# A nanobody on the helical face of an MGMT family protein

One arginine stands out on this patch of the target: it is the only positively charged residue in a surface made mostly of small and greasy side chains. The target is an MGMT family protein, or perhaps one domain of it, and the binder is a nanobody. Structures and the effects of mutations were all computed, with nothing measured in a laboratory.

Target: MVLAERMLEMVRSVPAGRVVSYGDIAAAAGSPSARLAGTVLSALADDSVPWHRVVKADGRFAAHLADTQTALLRAEGVWVEDGRVVPLTRFRHRFDG
Starting nanobody, the first parent: QVQLQESGGGLVQAGGSLKLSCTASGLRFSAVNLGWFRQIARKKREFVASIDYTGTTTNYLDSVKGRFIISRDDAKNTLYLQMNSLKPEDTAVYYCAAAFAAVTEFIERNIAYWGQGTQVTVSS

Co-folded model of the target and the binder:
Amino acid sequence: MVLAERMLEMVRSVPAGRVVSYGDIAAAAGSPSARLAGTVLSALADDSVPWHRVVKADGRFAAHLADTQTALLRAEGVWVEDGRVVPLTRFRHRFDG
Amino acid sequence: QVQLQESGGGLVQAGGSLKLSCTASGLRFSAVNLGWFRQIARKKREFVASIDYTGTTTNYLDSVKGRFIISRDDAKNTLYLQMNSLKPEDTAVYYCAAAFAAVTEFIERNIAYWGQGTQVTVSS
């Protein structure tokens, strides 16, 4: 499985109402690069990929996505304040293991 | 699925010009570094030119510098290679290539997606 496709599959596995960081996706896919996870989502994610469940390490959103991501996460019951999941620990999903 | 499609190849006399295009589906160019490789008959595929995801950094094979100009138009999801002052040794199959922007070197092993190739033939 190509690394980029592995990253997309990890994102697809995140349940509604939960979030992960770009670093969590990278690690689960076998990459040290959170930046690669972000660029993979930017290049490849479509409507089938719940990209809105992926946040920065501190729970913040990329600035250009913040309004859309806030709306989508709130619809799933995630608490969002000022472009940030608060508290992150309440909503963070752990990949198996 | 991701598809890259080259066009603009053909037969041209030495000293002439061609402009290659590459369009993409399933891949947003704004997140990728882009470039061109070529395969000369009986040789391995070689790097020709690259342009980073911001459009500000370009690199060229030494033998094409000053003759070839790479550019990108992300609104049209299209990559270009303007080839001027063509020589018979530029005869090759030219491939569009994309690498994720996080990848540091634009080299063959780091290419995530390839086009099918377009033939350029420069006659003397």
């Amino acid at each position: 499985m190509v690394l980029a496709e592995r990253m997309l599959e990890m994102v697809r596995s995140v349940p509604a109402g939960r979030v992960v960081s770009y670093g969590d996706i990278a690690a689960a896919a076998g990459s040290p690069s959170a930046r690669l996870a972000g660029t993979v989502l930017s290049a490849l994610a479509d409507d089938s990929v719940p990209w809105h469940r992926v946040v920065k390490a501190d729970g913040r959103f990329a600035a250009h996505l913040a309004d859309t991501q806030t709306a989508l996460l709130r619809a799933e019951g995630v608490w969002v304040e000022d472009g940030r999941v608060v508290p992150l620990t309440r909503f963070r999903h752990r990949f198996d293991g | 699925q991701v598809q890259l499609q080259e066009s603009g190849g053909g037969l041209v006399q030495a000293g002439g010009s061609l402009k290659l295009s590459c369009t993409a589906s399933g891949l947003r160019f704004s997140a990728v570094n882009l470039g061109w490789f070529r395969q000369i008959a009986r040789k391995k595929r070689e790097f020709v030119a690259s342009i980073d995801y911001t459009g500000t950094t370009t690199n060229y094979l030494d033998s094409v510098k000053g003759r070839f100009i790479i550019s990108r138009d992300d609104a049209k999801n299209t990559l270009y290679l303007q080839m001027n002052s063509l020589k018979p040794e530029d005869t090759a199959v030219y491939y569009c290539a994309a690498a994720f922007a996080a990848v540091t070197e634009f080299i063959e092993r780091n290419i995530a997606y390839w086009g099918q190739g377009t033939q350029v033939t420069v006659s003397s």

That arginine is target R35. Around it lie target L36, T39, V40, S42, A43 and L44 on helices, with M1, A45 and D46 in loops. Residues are counted straight along each chain, not by an antibody numbering scheme. A mutant replaced the parent only if it scored above it.

## CDR3 and the greasy patch

The first mutant combined Y53V in CDR2 with F100Y in CDR3. In the parent, binder Y53 only grazed target R35, while binder F100 sat against target A4, L36, V40, A43 and L44. The double mutant was a poorer predicted binder, and the parent stayed. Neither new residue was placed reliably. Tyrosine's added hydroxyl probably suits these nonpolar neighbors badly, but the pair alone could not assign blame.

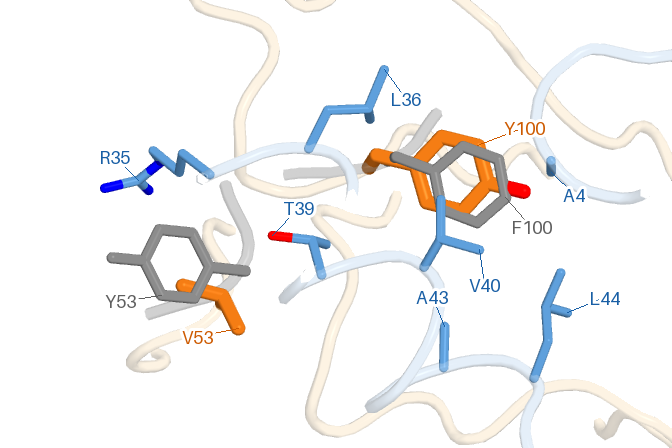
Close-up of F100Y and Y53V, with old side chains in gray, new ones in orange and target residues A4, R35, L36, T39, V40, A43 and L44 in blue. The close-ups each come from a single predicted structure, whose polar contacts are dashed; the text counts only contacts that most of the models share.

F100Y was then made alone, with Y53 left in place. The same greasy contacts of F100 were at stake. Computed binding went down sharply, so F100 was retained. Y100 had no dependable position against the target. The change adds little more than a polar hydroxyl, which is the likely problem. The drop was larger than for the double mutant, so Y53V may have softened the damage, though it was never tested by itself.

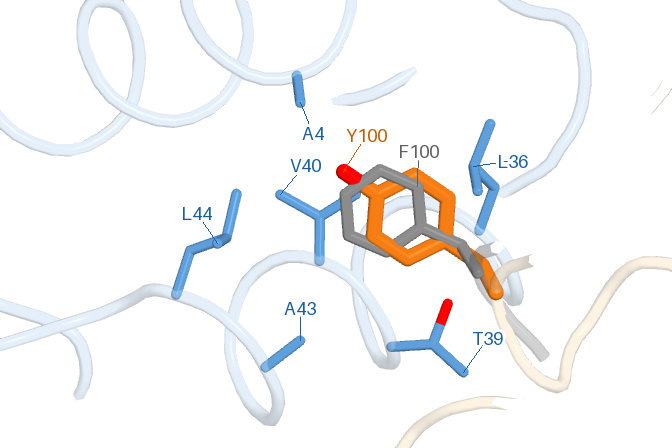
Close-up of F100Y, with target residues A4, L36, T39, V40, A43 and L44.

The next mutant paired F100L with R28L in CDR1. Binder R28 used its side chain to hydrogen-bond to the backbone of target S42 and A45; its own backbone bonded to that of A43, and it also lay against A43. The mutant scored far below the parent and was dropped. Neither leucine was given a credible placement. Leucine cannot make R28's side-chain hydrogen bonds and lacks phenylalanine's aromatic ring, so either mutation could have done harm; their shares are unknown.

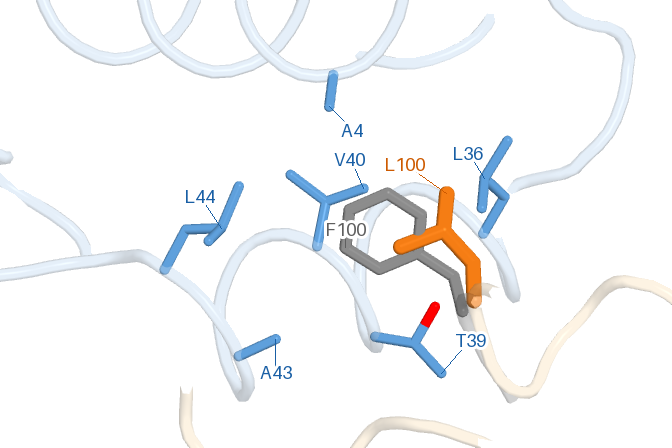
Close-up of F100L, laid onto the parent's pose, with target residues A4, L36, T39, V40, A43 and L44.

## CDR1 and the A43–L44 edge

Here L27E in CDR1 was joined to Y113I in CDR3. Binder L27 rested on target A43, and binder Y113 on target L44. The pair was predicted to impair binding badly, and the parent was unchanged. Both contacts lost any reliable model. A negative charge in place of a greasy side chain is a plausible cause, but this mutant could not separate E27 from I113.

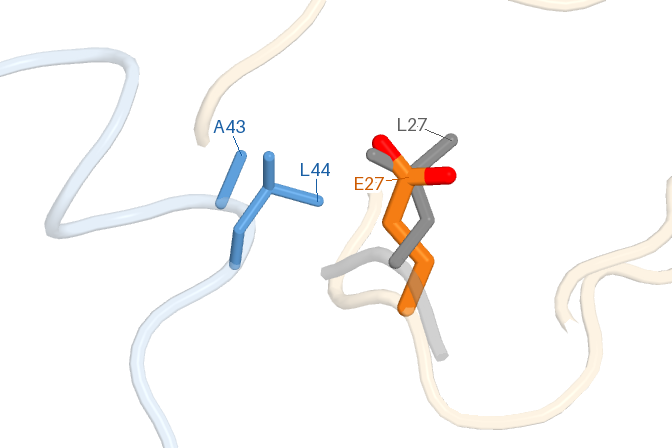
Close-up of L27E, laid onto the parent's pose, with target residues A43 and L44.

G26L tested the neighboring CDR1 position, where the glycine came only faintly near target A43 and L44. Predicted binding was essentially level, and the parent was kept. L26 made the same faint approach, while binder Y113 lost its contact with L44. The extra greasy bulk apparently found no firm surface to cover.

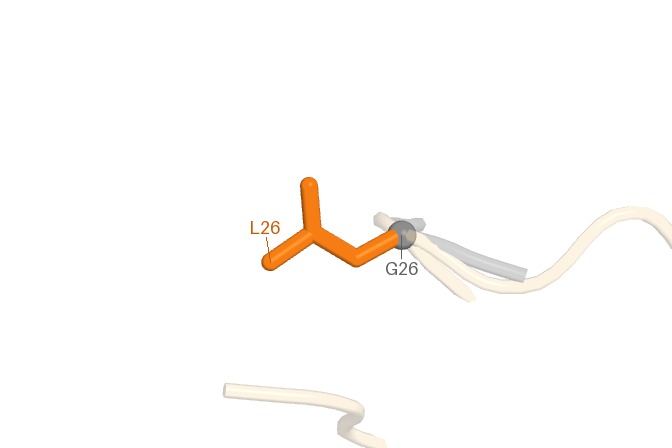
Close-up of G26L, where no target residue is near enough to be drawn.

Y113F removed a hydroxyl from the CDR3 tyrosine that lay against target L44. The score hardly moved, and Y113 stayed. F113 kept the contact with L44, which suggests that the aromatic ring matters more here than the hydroxyl.

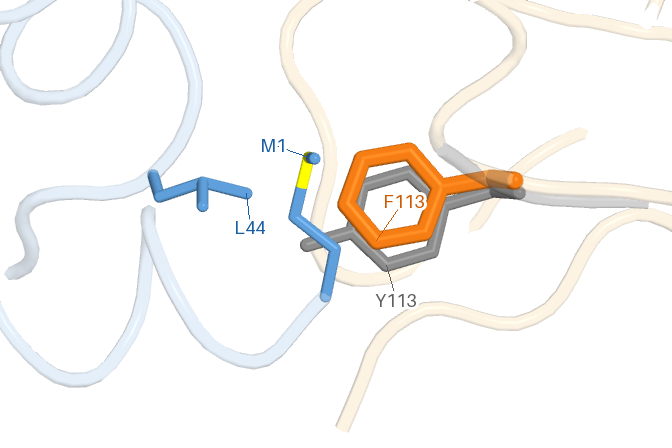
Close-up of Y113F, with target residues M1 and L44.

L27D changed position 27 alone, replacing the leucine that covered target A43. The mutant was predicted to bind far more weakly, so L27 remained. D27 had no trustworthy pose. With Y113 untouched, this shows that an acidic residue at position 27 is enough for a large predicted loss, probably because charge replaces a nonpolar contact.

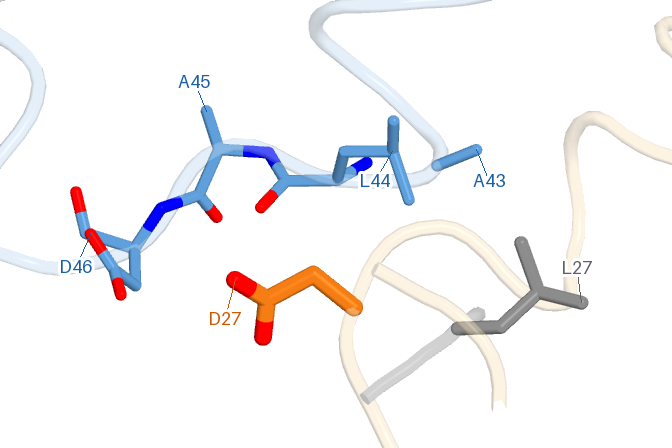
Close-up of L27D, laid onto the parent's pose, with target residues A43, L44, A45 and D46.

## Along CDR3

F100A cut the central phenylalanine back to a methyl group, putting its contacts with target A4, L36, V40, A43 and L44 in question. Computed binding fell steeply, and F100 was kept. The model found no convincing position for A100. Alanine is nonpolar but small, so it probably leaves much of this surface uncovered.

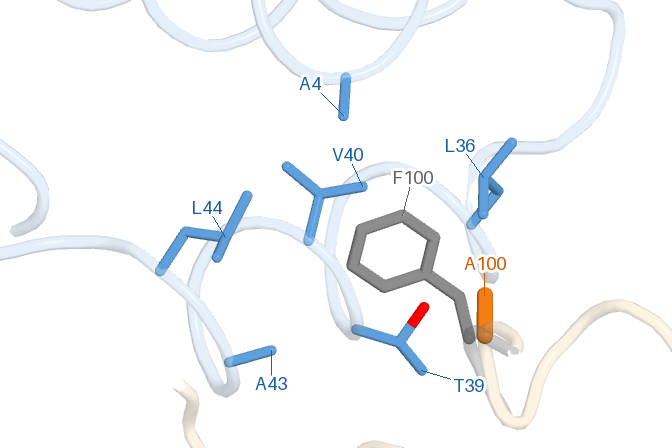
Close-up of F100A, laid onto the parent's pose, with target residues A4, L36, T39, V40, A43 and L44.

V103F enlarged a CDR3 valine that had no steady contact with the target. This was a better predicted binder, and it became the new parent. F103 now lay against target L36, and binder F100 gained a contact with target M1, although Y113 lost L44. A larger aromatic side chain likely covers more of the greasy surface.

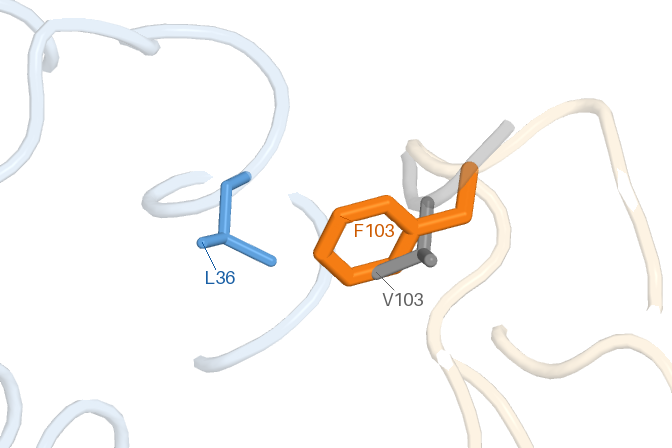
Close-up of V103F, with target residue L36.

A101T was added to that parent. Binder A101 held target R35 through a hydrogen bond from its own backbone. The mutant scored above the parent, so T101 was carried forward along with F103. The backbone bond to R35 survived, but R28 lost a hydrogen bond to the backbone of target L41, and A102 lost its backbone bond to R35. The listed contacts therefore do not explain the gain.

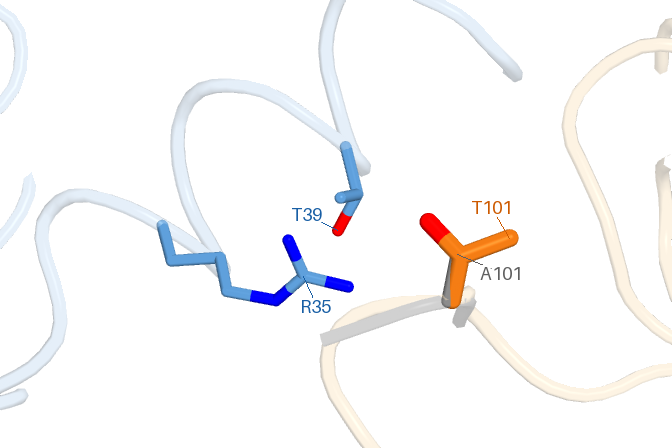
Close-up of A101T, with target residues R35 and T39.

## CDR1 beside A43

V32I lengthened a CDR1 side chain that just reached target A43. It was predicted to bind more weakly, and V32 was restored. I32 did settle on A43, but its neighbor, binder A31, gave up S42 and A43 and touched T39 instead. The added bulk may have disturbed that neighboring contact.

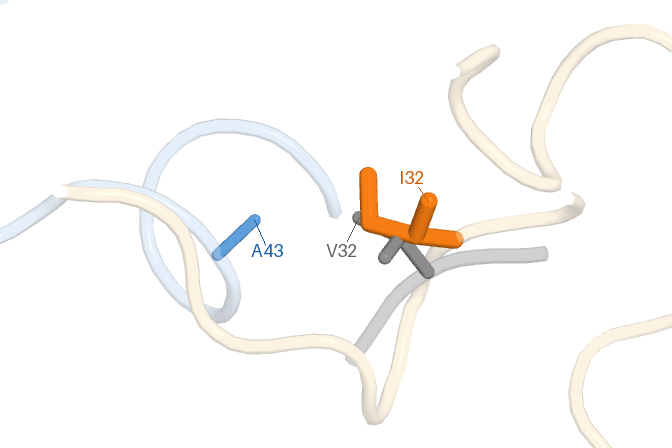
Close-up of V32I, with target residue A43.

## CDR3 beside R35 and T39

T101P kept the position but changed the backbone that bonded to target R35. Computed binding dropped heavily, and T101 stayed. P101 lay against target T39, but the bond to R35 was gone, as was F100's contact with L44. Proline restricts the backbone, which probably cost the interaction with R35.

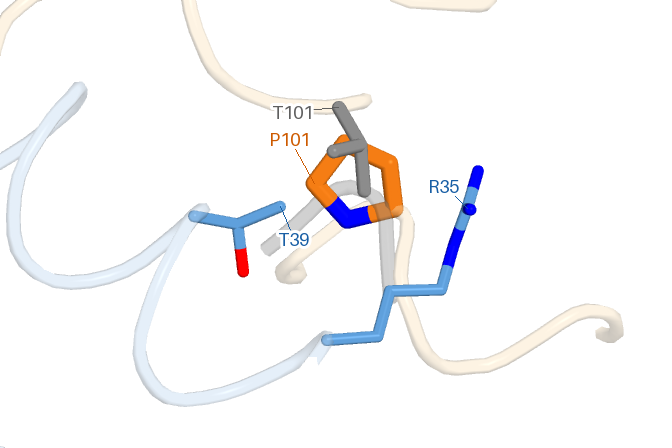
Close-up of T101P, with target residues R35 and T39.

A102K replaced a small CDR3 residue that fitted against target R35, L36 and T39. The result was a much poorer predicted binder, and A102 was kept. K102 could not be placed with confidence. Its positive charge would sit near that of R35, a likely source of repulsion.

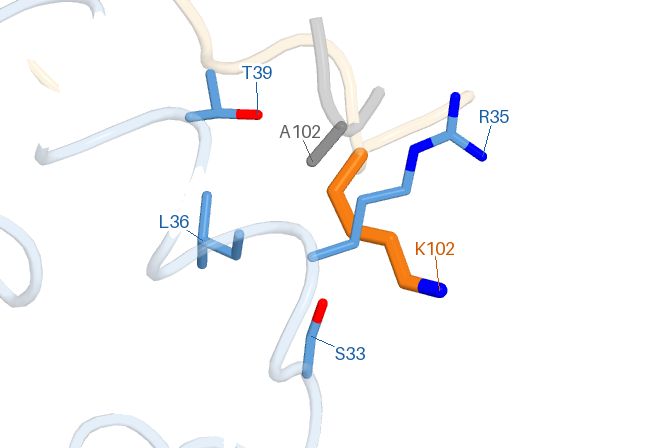
Close-up of A102K, with target residues S33, R35, L36 and T39.

## CDR1 beside S42 and A43

A31R and L34V were made together. Binder A31 touched target S42 and A43; binder L34 had no steady target contact. The double mutant was predicted to improve binding, and both mutations entered the parent. R31 touched the same two residues, and V34 still touched nothing steadily. The contacts do not account for the gain, nor do they show which mutation supplied it.

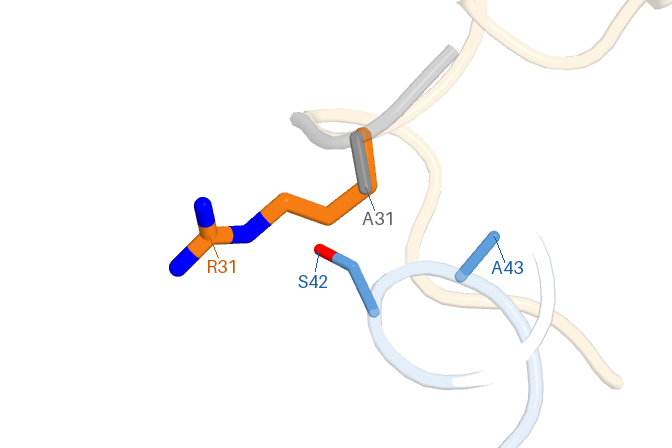
Close-up of A31R, with target residues S42 and A43.

L27P returned to the leucine in CDR1, which in this parent only skimmed target A43 and L44. The mutant fell far below the parent, and L27 was retained. P27 gave no dependable pose. Proline is nonpolar, so charge cannot be the reason this time; its restraint on the loop's backbone may be.

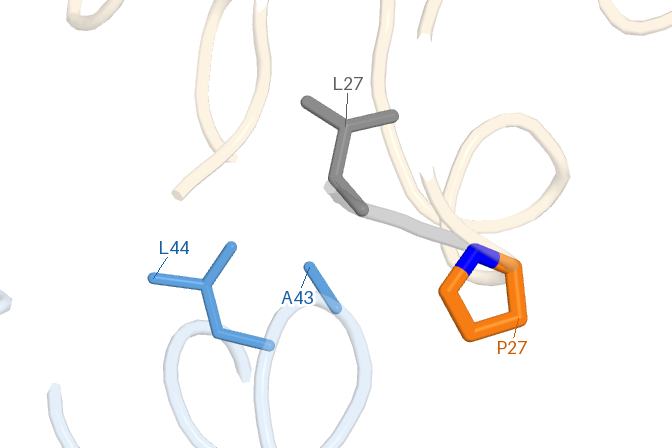
Close-up of L27P, laid onto the parent's pose, with target residues A43 and L44.

V32S swapped the valine near target A43 for a smaller, polar residue. It was predicted to impair binding severely, so V32 stayed. S32 had no reliable placement. Losing nonpolar bulk beside A43 is a reasonable explanation, although V32's own contact was slight.

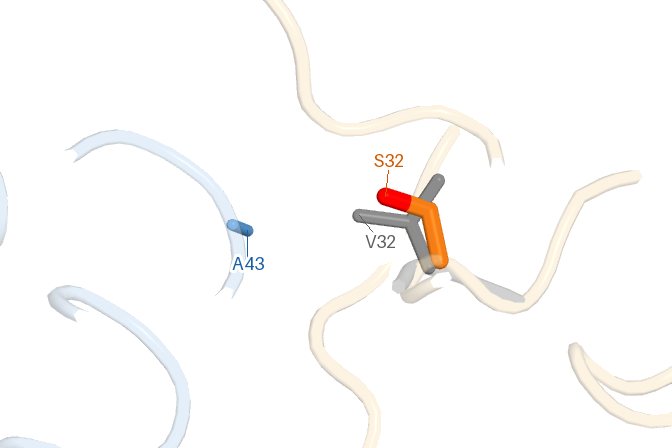
Close-up of V32S, laid onto the parent's pose, with target residue A43.

## The assembled interface

The best design overall was the parent carrying V103F, A101T, A31R and L34V. It scored far above the starting nanobody, and its interface was modelled with confidence.

Final nanobody: QVQLQESGGGLVQAGGSLKLSCTASGLRFSRVNVGWFRQIARKKREFVASIDYTGTTTNYLDSVKGRFIISRDDAKNTLYLQMNSLKPEDTAVYYCAAAFTAFTEFIERNIAYWGQGTQVTVSS

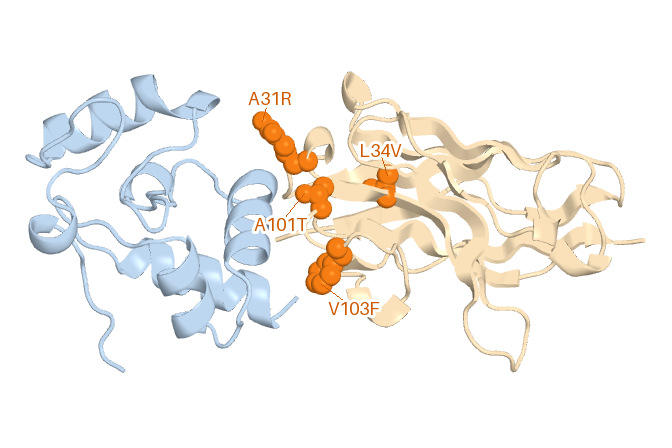
The whole final complex, with the target in pale blue, the binder in pale orange and the side chains that differ from the start as orange spheres.

## What this target wants from a binder

The predictions favor a large, purely nonpolar aromatic at binder position 100. In the final model, F100 reaches target M1, A4, L36, T39, V40, A43 and L44. Tyrosine and alanine each failed there alone; leucine was tried only alongside R28L, so its own effect is unsettled. Phenylalanine at 103 adds cover over L36. At 113, tyrosine and phenylalanine scored about equally.

Near target R35, the predictions favor a backbone free to hydrogen-bond at position 101, where threonine beat alanine and proline did badly. Position 102 should stay small and uncharged; lysine was strongly disfavored.

In CDR1, leucine suits position 27, where aspartate and proline each brought large predicted losses. Valine suits 32 better than isoleucine or serine. R28 is worth keeping for its hydrogen bonds to the backbone of S42 and A45, though its replacement was never tested alone. Arginine at 31 is promising, but its benefit cannot be separated from that of L34V.

The main things to avoid are a polar group at 100, an acidic residue at 27, a positive charge at 102, and proline at 27 or 101.